# Substitutions in a minibinder against actin-related protein 2/3 complex subunit 5

The target is actin-related protein 2/3 complex subunit 5 from Basidiomycota.

Target sequence: MSEYAFRKIDIDALDEDVLLPSDLFDPDPRGPDGALADAKRKSTDVRNLVSKGDIAGALNSILTDPPYGDGVDEAKKLTTSALLLILNSTRAAEIPGILKGLGPDQQDHLMAYLYKGMAALGHGQDVSGSVLLTWHEKLTEVAGVGCIVRVMTDRRIL

Starting minibinder sequence: GVNEEFKIKVFAIATALVVLGLVPLDPEALRAEVREALRDDKDEDFREFLESDDFREYIEELVKEYRKARRRQ

Computed backbone of the complex, before any changes:
């Protein structure tokens, strides 16, 4: 693929803006109670797995079926908090191996969380921008720029 | 908010430029390249954001955080 074609495709894909607000917010099929119960269970699992040094297991758990859409704000907060704990608890040398163990959907979910985190830069979140950027660079190396394009064109909101 | 969506779009382009080595890690250079890459965006409010102090400050913060990340490696 030529460098020109790559630049053109990436910019056009990221410039999509035809969505209506009602089209962006499909309800979570688990319902509010189901999504919250799942997030609580995963948050507990993540804390236990991180305490044992099992970062890959923790990421695998939290990045499976994360809460998108409206009406699940507490589940989203719990999931984001658990994810940030994992990112802060991981040695840089371990990141590439962990990322290669994630499925493609999980890699896309992680990329979406990284972009959400960077949009909040400087607004008091519990992880530094430098940690987010380190994970972003490693994930881009493992998953490729196609992951970025898919995330930027995804209508779902974490 | 609306500025958060704009920042997500800026971050996507800025990180592509930085990761692919297409722009030096310098606030003025990165700002100029991001603005050029997105100058034909359909959203007029977004194009106005690209000329705002909020955009400039976001790019400066992004470069600072990249420099921190690179020093830790």
């Amino acid at each position: 693929m030529s460098e020109y074609a790559f630049r053109k495709i990436d910019i056009d894909a990221l410039d999509e803006d035809v969505l209506l607000p009602s089209d962006l917010f499909d309800p979570d099929p688990r319902g509010p109670d189901g999504a919250l119960a799942d997030a609580k269970r995963k948050s507990t699992d993540v804390r236990n797995l991180v305490s044992k040094g099992d970062i890959a297991g923790a990421l695998n758990s939290i990045l499976t079926d994360p809460p998108y859409g409206d009406g699940v704000d507490e589940a989203k907060k719990l999931t984001t908090s658990a994810l940030l704990l994992i990112l802060n608890s991981t040695r840089a040398a371990e990141i590439p191996g962990i990322l290669k163990g994630l499925g493609p959907d999980q890699q896309d979910h992680l990329m979406a969380y990284l972009y959400k985190g960077m949009a909040a830069l400087g607004h008091g979140q519990d992880v530094s921008g430098s940690v987010l950027l380190t994970w972003h660079e490693k994930l881009t190396e493992v998953a490729g720029v196609g992951c970025i394009v898919r995330v930027m064109t995804d209508r779902r909101i974490l | 908010g609306v500025n958060e969506e704009f920042k997500i779009k800026v971050f996507a382009i800025a990180t592509a430029l930085v990761v692919l080595g297409l722009v030096p890690l310098d606030p003025e250079a990165l700002r100029a390249e991001v603005r050029e890459a997105l100058r034909d965006d359909k959203d007029e409010d977004f194009r106005e954001f690209l000329e705002s102090d909020d955009f400039r400050e976001y790019i400066e913060e992004l470069v600072k955080e990249y420099r921190k990340a690179r020093r830790r490696q």

All structures here are computed rather than measured, so every effect on binding is a prediction.

## Step 1: phenylalanine 11 to tryptophan and aspartate 41 to histidine

Changing the binder's phenylalanine 11 to tryptophan and aspartate 41 to histidine reduces predicted binding. The first substitution enlarges an aromatic side chain in helix 1, and the second removes a negative charge from a loop. Neither the starting design nor this variant docks in a dependable orientation, so there are no contacts to compare. The starting design remains the current lead.

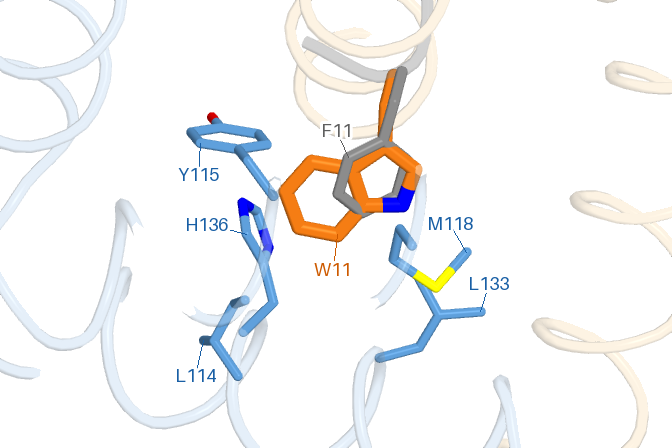
Phenylalanine 11 to tryptophan near target Tyr115, Met118, Leu133 and His136, with the old side chain gray, the new one orange and target residues blue. Dashes in these pictures mark polar contacts in a single prediction; the discussion ignores those that don't recur across predictions.

## Step 2: isoleucine 8 to glutamate and lysine 42 to arginine

Predicted binding is reduced when isoleucine 8 becomes glutamate and lysine 42 becomes arginine. The loop substitution at 42 keeps its positive charge, whereas helix 1 trades a hydrocarbon for a carboxylate, which is costly to bury. With the docking still uncertain, neither can be singled out, and both are dropped.

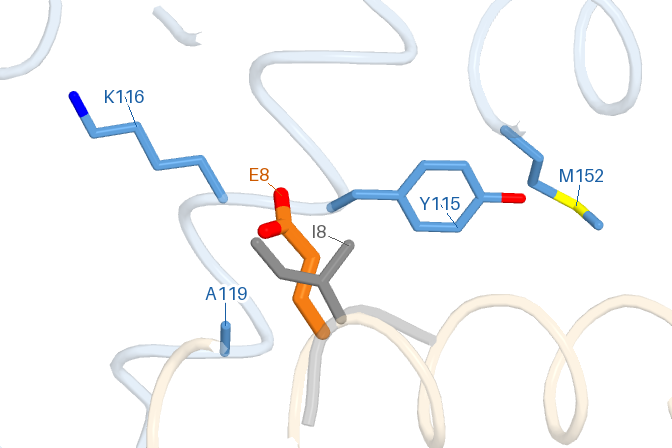
Isoleucine 8 to glutamate, with target Tyr115, Lys116, Ala119 and Met152.

## Step 3: alanine 12 to glutamine

Taking alanine 12 to glutamine lowers predicted binding. A methyl group in helix 1 gives way to a longer, polar side chain that needs both room and hydrogen-bond partners. It may lack them here, though the models do not place the binder well enough to tell.

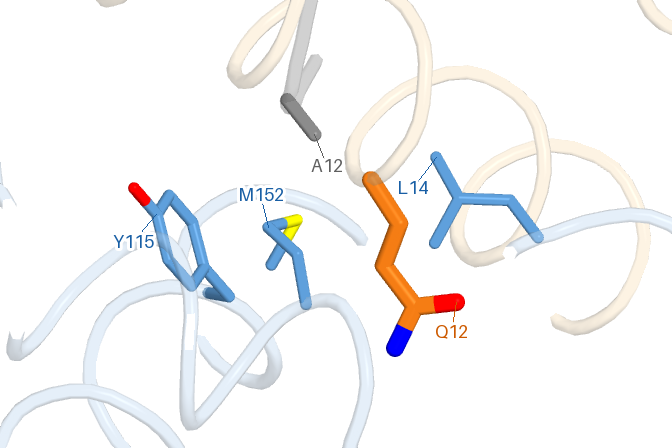
Alanine 12 to glutamine, with target Leu14, Tyr115 and Met152.

## Step 4: lysine 68 to serine

With lysine 68 changed to serine, predicted binding is reduced. Helix 4 loses a positive charge and gains a residue less inclined to be helical. Either could matter, but there is no settled interface against which to judge.

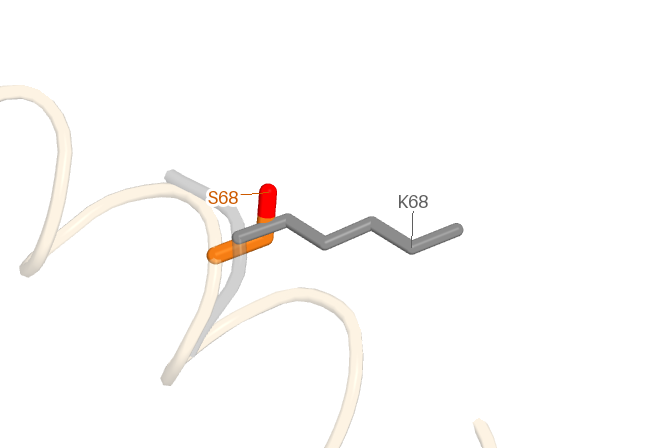
Lysine 68 to serine, with the old binder superposed on the new pose and no target residue near enough to draw.

## Step 5: tyrosine 58 to lysine

Substituting tyrosine 58 to lysine weakens predicted binding. This exchanges a broad aromatic surface in helix 4 for a flexible, charged chain. The ring may be useful for packing, although neither model gives trustworthy contacts to show it.

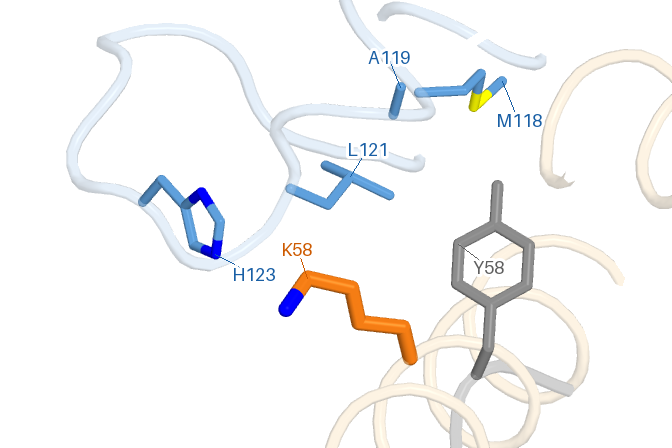
Tyrosine 58 to lysine, with target Met118, Ala119, Leu121 and His123.

## Step 6: tyrosine 66 to arginine

Tyrosine 66 to arginine gives reduced predicted binding. Two turns further along helix 4, another ring is replaced by a positively charged group. The binder's position on the target stays unresolved, leaving the cause open, and Tyr66 is kept.

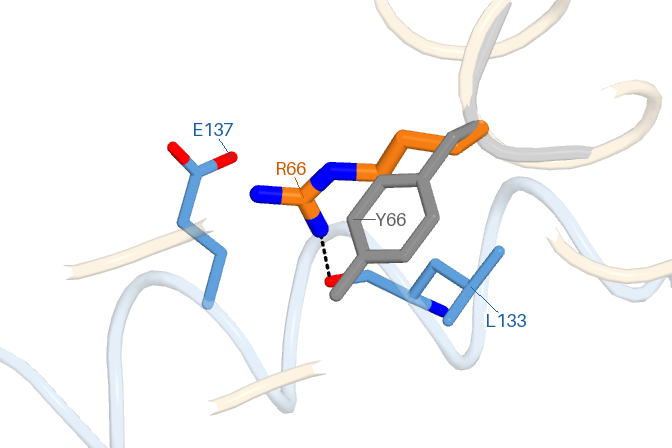
Tyrosine 66 to arginine, with target Leu133 and Glu137.

## Step 7: leucine 20 to methionine and tyrosine 66 to glutamate

The combination of leucine 20 to methionine and tyrosine 66 to glutamate reduces predicted binding, again without a reliable docking. Position 20, in helix 1, stays hydrophobic but becomes more flexible. Designs with either charge at 66 have now fared worse, which would fit a preference for the ring, though Met20 may contribute here. The starting design is still the current lead.

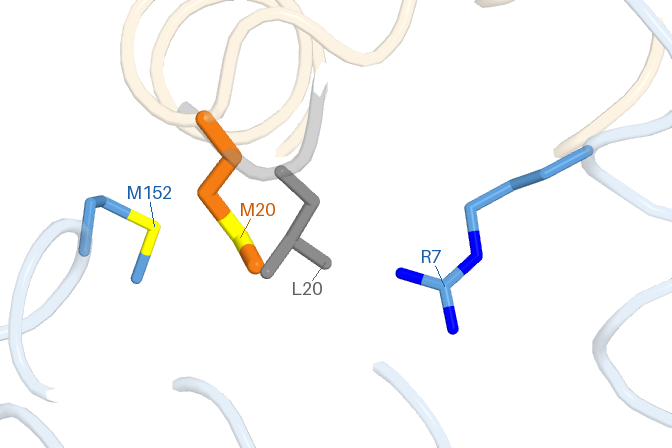
Leucine 20 to methionine, with target Arg7 and Met152 and the old binder superposed on the new pose.

## Step 8: valine 19 to histidine

When valine 19 is changed to histidine, predicted binding is greatly improved. The binder now settles into a defined orientation, with helices 1 and 4 against the target. Curiously, His19 itself, in helix 1, makes no persistent contact with the target, so its contacts do not explain the gain. Replacing a β-branched hydrophobic residue with a more polar one might help the helix or discourage competing orientations, but that is conjecture. This variant becomes the current lead.

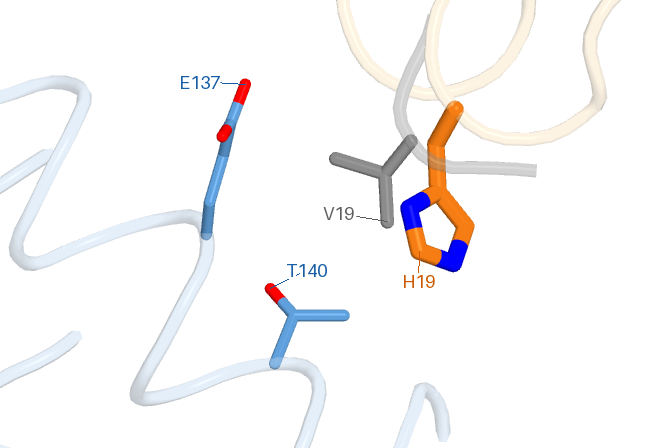
Valine 19 to histidine, with target Glu137 and Thr140.

## Step 9: glutamate 65 to lysine

Changing glutamate 65 to lysine sharply reduces predicted binding. In the current lead, Glu65 of helix 4 lies against target Leu121 and Gly129 and hydrogen-bonds to the backbone of Gly129 and Ser130. With lysine, the defined docking is lost. Those target residues begin a helix, where backbone NH groups are typically free to donate hydrogen bonds. A side-chain oxygen can accept them and a lysine amine cannot, which is a likely reason for the loss.

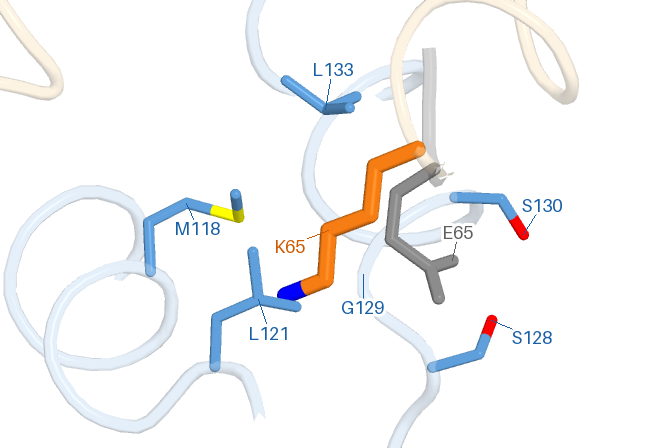
Glutamate 65 to lysine, superposed on the earlier design's pose, with target Leu121, Gly129, Ser130 and Leu133.

## Step 10: lysine 7 to leucine

Predicted binding is greatly reduced by lysine 7 to leucine. From helix 1, Lys7 rests its aliphatic stem on target Ala119 and hydrogen-bonds to target His123. Leucine offers hydrocarbon but has neither the reach nor the polar tip, and the variant no longer docks reliably. I would infer that the hydrogen bond helps fix this end of the helix.

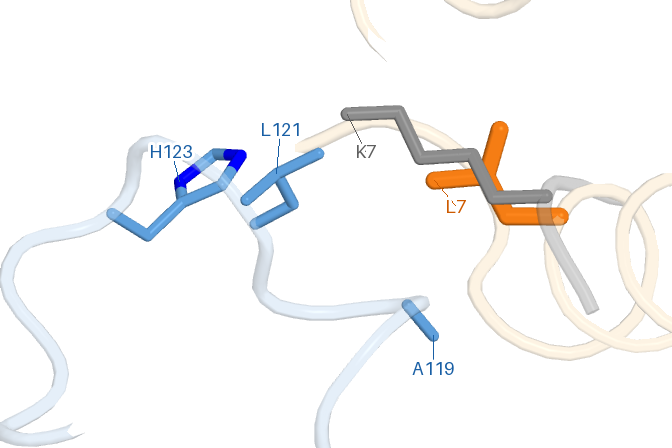
Lysine 7 to leucine, with target Ala119, Leu121 and His123.

## Step 11: alanine 12 to glutamine and alanine 69 to valine

Together, alanine 12 to glutamine and alanine 69 to valine cause a large reduction in predicted binding. In the current lead, Ala12 touches target Met152, and Ala69, in helix 4, touches target Ser130. Enlarging both leaves the binder without a clear placement. Gln12 was already unfavorable alone in step 3, which makes it a suspect, but this pair cannot tell us what valine contributes.

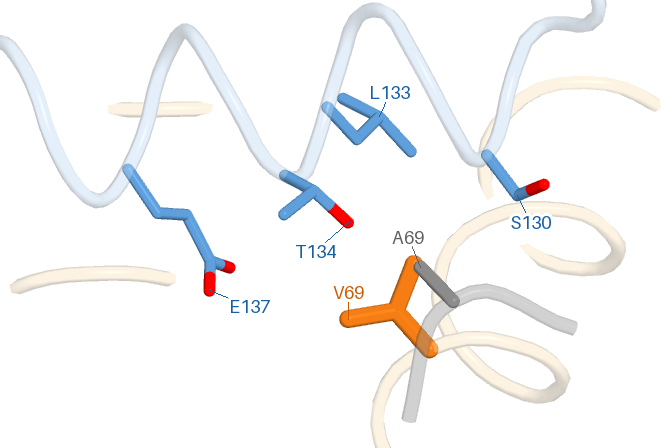
Alanine 69 to valine, with target Ser130, Leu133, Thr134 and Glu137.

## Step 12: glutamate 4 to phenylalanine and threonine 15 to tyrosine

Glutamate 4 to phenylalanine, made with threonine 15 to tyrosine, strongly reduces predicted binding. Both sit in helix 1, where Glu4 contacts target Ala119 and Thr15 contacts target His136. With two large rings in their place, the docking becomes uncertain. Crowding at 15 and the lost charge at 4 are both plausible causes, and they cannot be separated here.

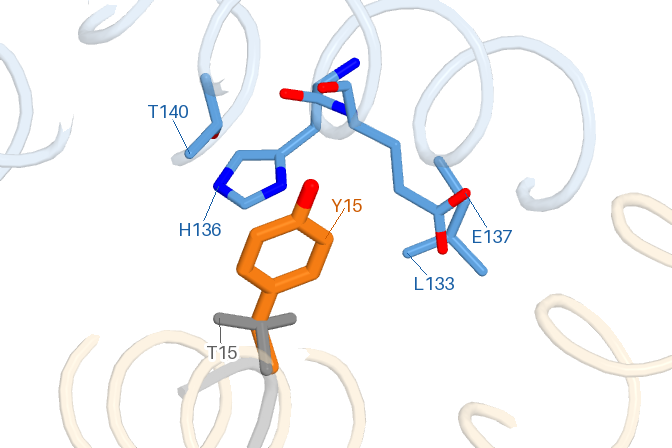
Threonine 15 to tyrosine, superposed on the earlier design's pose, with target Leu133, His136, Glu137 and Thr140.

## Step 13: leucine 62 to isoleucine and glutamate 65 to leucine

After leucine 62 to isoleucine and glutamate 65 to leucine, predicted binding is much reduced, and no dependable interface remains. Leu62 makes a hydrophobic contact from helix 4 to target Leu133, which the differently branched isoleucine may not reproduce. Leu65, like Lys65, has no side-chain oxygen for the backbone at target Gly129 and Ser130. That fits step 9, although Ile62 may share the responsibility. The design from step 8 remains the current lead.

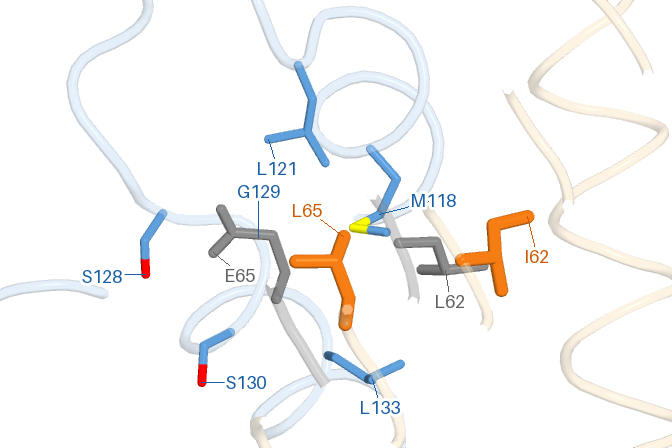
Leucine 62 to isoleucine and glutamate 65 to leucine, with target Met118, Leu121, Gly129, Ser130 and Leu133.

## Step 14: phenylalanine 11 to isoleucine and glutamate 65 to glutamine

Pairing phenylalanine 11 to isoleucine with glutamate 65 to glutamine greatly improves predicted binding. Phe11 spanned target Tyr115, Met118, Leu133 and His136, whereas the smaller Ile11 reaches only Tyr115 and Met118. Gln65 still lies against target Gly129 and hydrogen-bonds to the Ser130 backbone, but gives up the Leu121 contact and the bond to Gly129. Its amide retains the accepting oxygen that lysine and leucine lack.

Both substituted residues touch less of the target, and the gains appear elsewhere. Binder Ala12 now meets target Tyr115, Thr15 hydrogen-bonds to that same tyrosine, and Tyr58 reaches target Ala119, while Glu4 leaves Ala119. Less bulk at 11 may let the helices seat better, which would also fit the tryptophan variant of step 1. Neither substitution is tested alone, however, so the credit goes to the pair, and both enter the current lead.

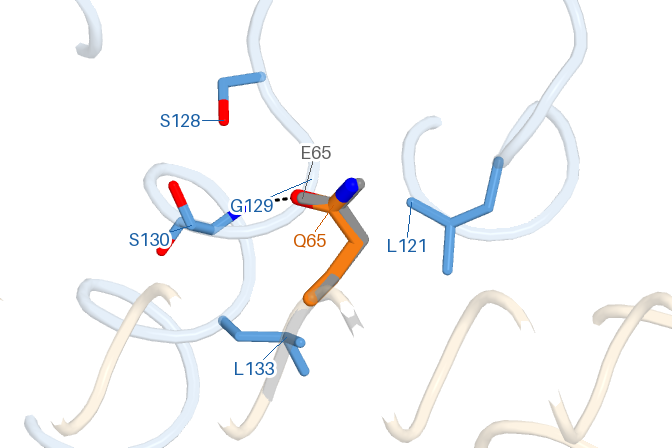
Glutamate 65 to glutamine, with target Leu121, Gly129, Ser130 and Leu133 and the old binder superposed on the new pose.

## Step 15: alanine 69 to valine

Made alone in the current lead, alanine 69 to valine improves predicted binding. Valine touches target Ser130 just as alanine did, and its extra methyl groups may fill that space more fully. The binder also seems to shift, since Ala16 gains a contact with target Ile148 and Lys68 loses one with Ser130. This points further toward Gln12 as the difficulty in step 11, though the background has changed since then. Val69 is carried forward.

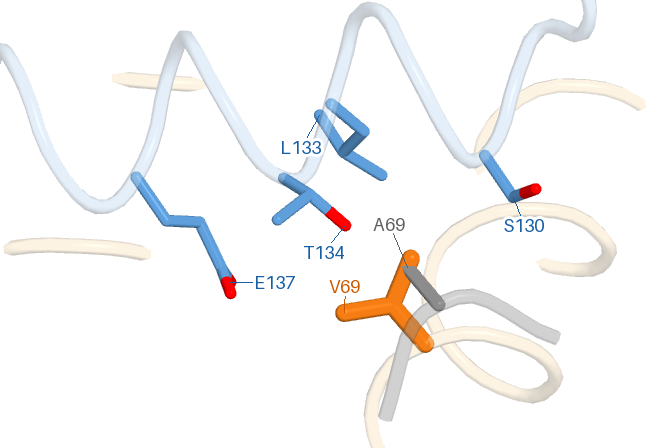
Alanine 69 to valine, with target Ser130, Leu133, Thr134 and Glu137.

## Step 16: alanine 12 to lysine

Alanine 12 to lysine leaves predicted binding reduced. Lys12 keeps alanine's contacts with target Tyr115 and Met152, and adds both packing and a backbone hydrogen bond at target Val151. Its neighbors in helix 1 lose out, however. The salt bridge from Glu4 to target Lys116 disappears, as do the contact from Ile8 to target Tyr115 and the hydrogen bond from Thr15 to target His136. A long side chain here probably nudges the helix out of place, which would also fit both glutamine variants. Ala12 is retained.

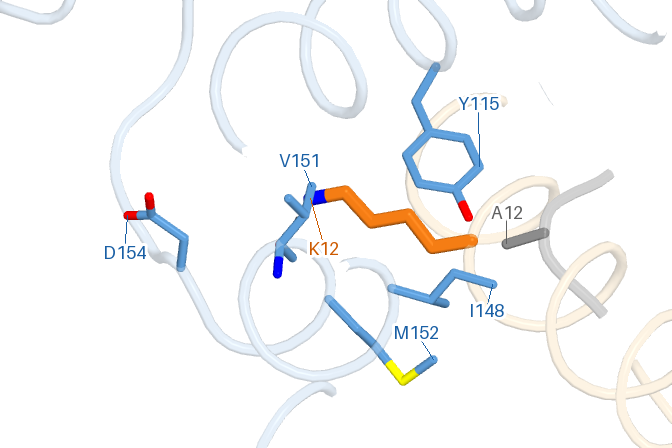
Alanine 12 to lysine, with target Tyr115, Ile148, Val151 and Met152.

## The final design

The best design is the one from step 15, which combines valine 19 to histidine, phenylalanine 11 to isoleucine, glutamate 65 to glutamine and alanine 69 to valine. Its predicted binding is greatly improved over the start, and its interface is modeled with confidence.

Final sequence: GVNEEFKIKVIAIATALVHLGLVPLDPEALRAEVREALRDDKDEDFREFLESDDFREYIEELVKQYRKVRRRQ

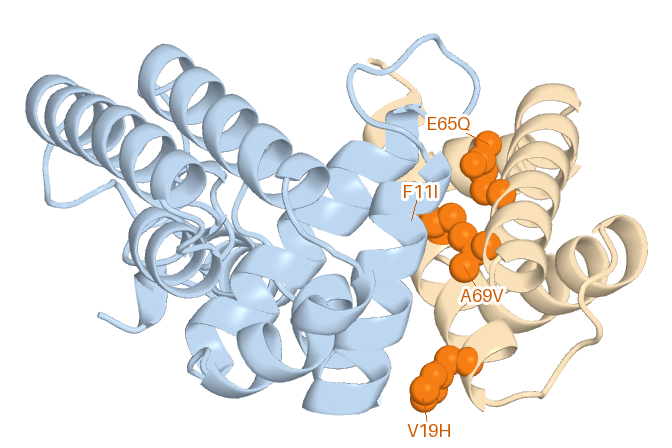
The whole final complex, with the target pale blue, the binder pale orange and side chains that differ from the start as orange spheres.

## What this target wants from a binder

The predictions favor two helices laid across a largely helical surface, with nonpolar packing in the middle and polar contacts around it. In binder helix 1, Ile8, Ile11 and Ala12 gather around target Tyr115, and Thr15 hydrogen-bonds to Tyr115 and His136. Moderate hydrophobic bulk appears to suit position 11, and a small side chain position 12. At one end, Glu4 pairs with target Lys116, and Lys7 uses its polar tip to reach target His123. Toward the other, Ile13, Ala16 and Leu20 meet target Met152, Ile148 and Val145, respectively. Histidine is strongly favored over valine at 19, and in the final model it rests on target Thr140 and Val145.

In helix 4, Tyr58, Leu62 and Tyr66 cover target Met118, Ala119, Leu121 and Leu133. Position 65 seems to need a hydrogen-bond acceptor for the target's Ser130 backbone, and valine is preferred to alanine at 69. Binder Arg70 and Gln73 supply polar partners for target Glu137, and Arg72 for Ser130, though none of these is varied.

The predictions argue against long side chains at 12, leucine at 7, charged replacements for the two tyrosines, and lysine at 65. Leucine at 65, glutamate at 8 and aromatic rings at 4, 15 or, in tryptophan's case, 11 also look unfavorable, but each is tried only in a pair. Above all, the models favor side chains that let the whole helix sit well, even when they make fewer contacts of their own.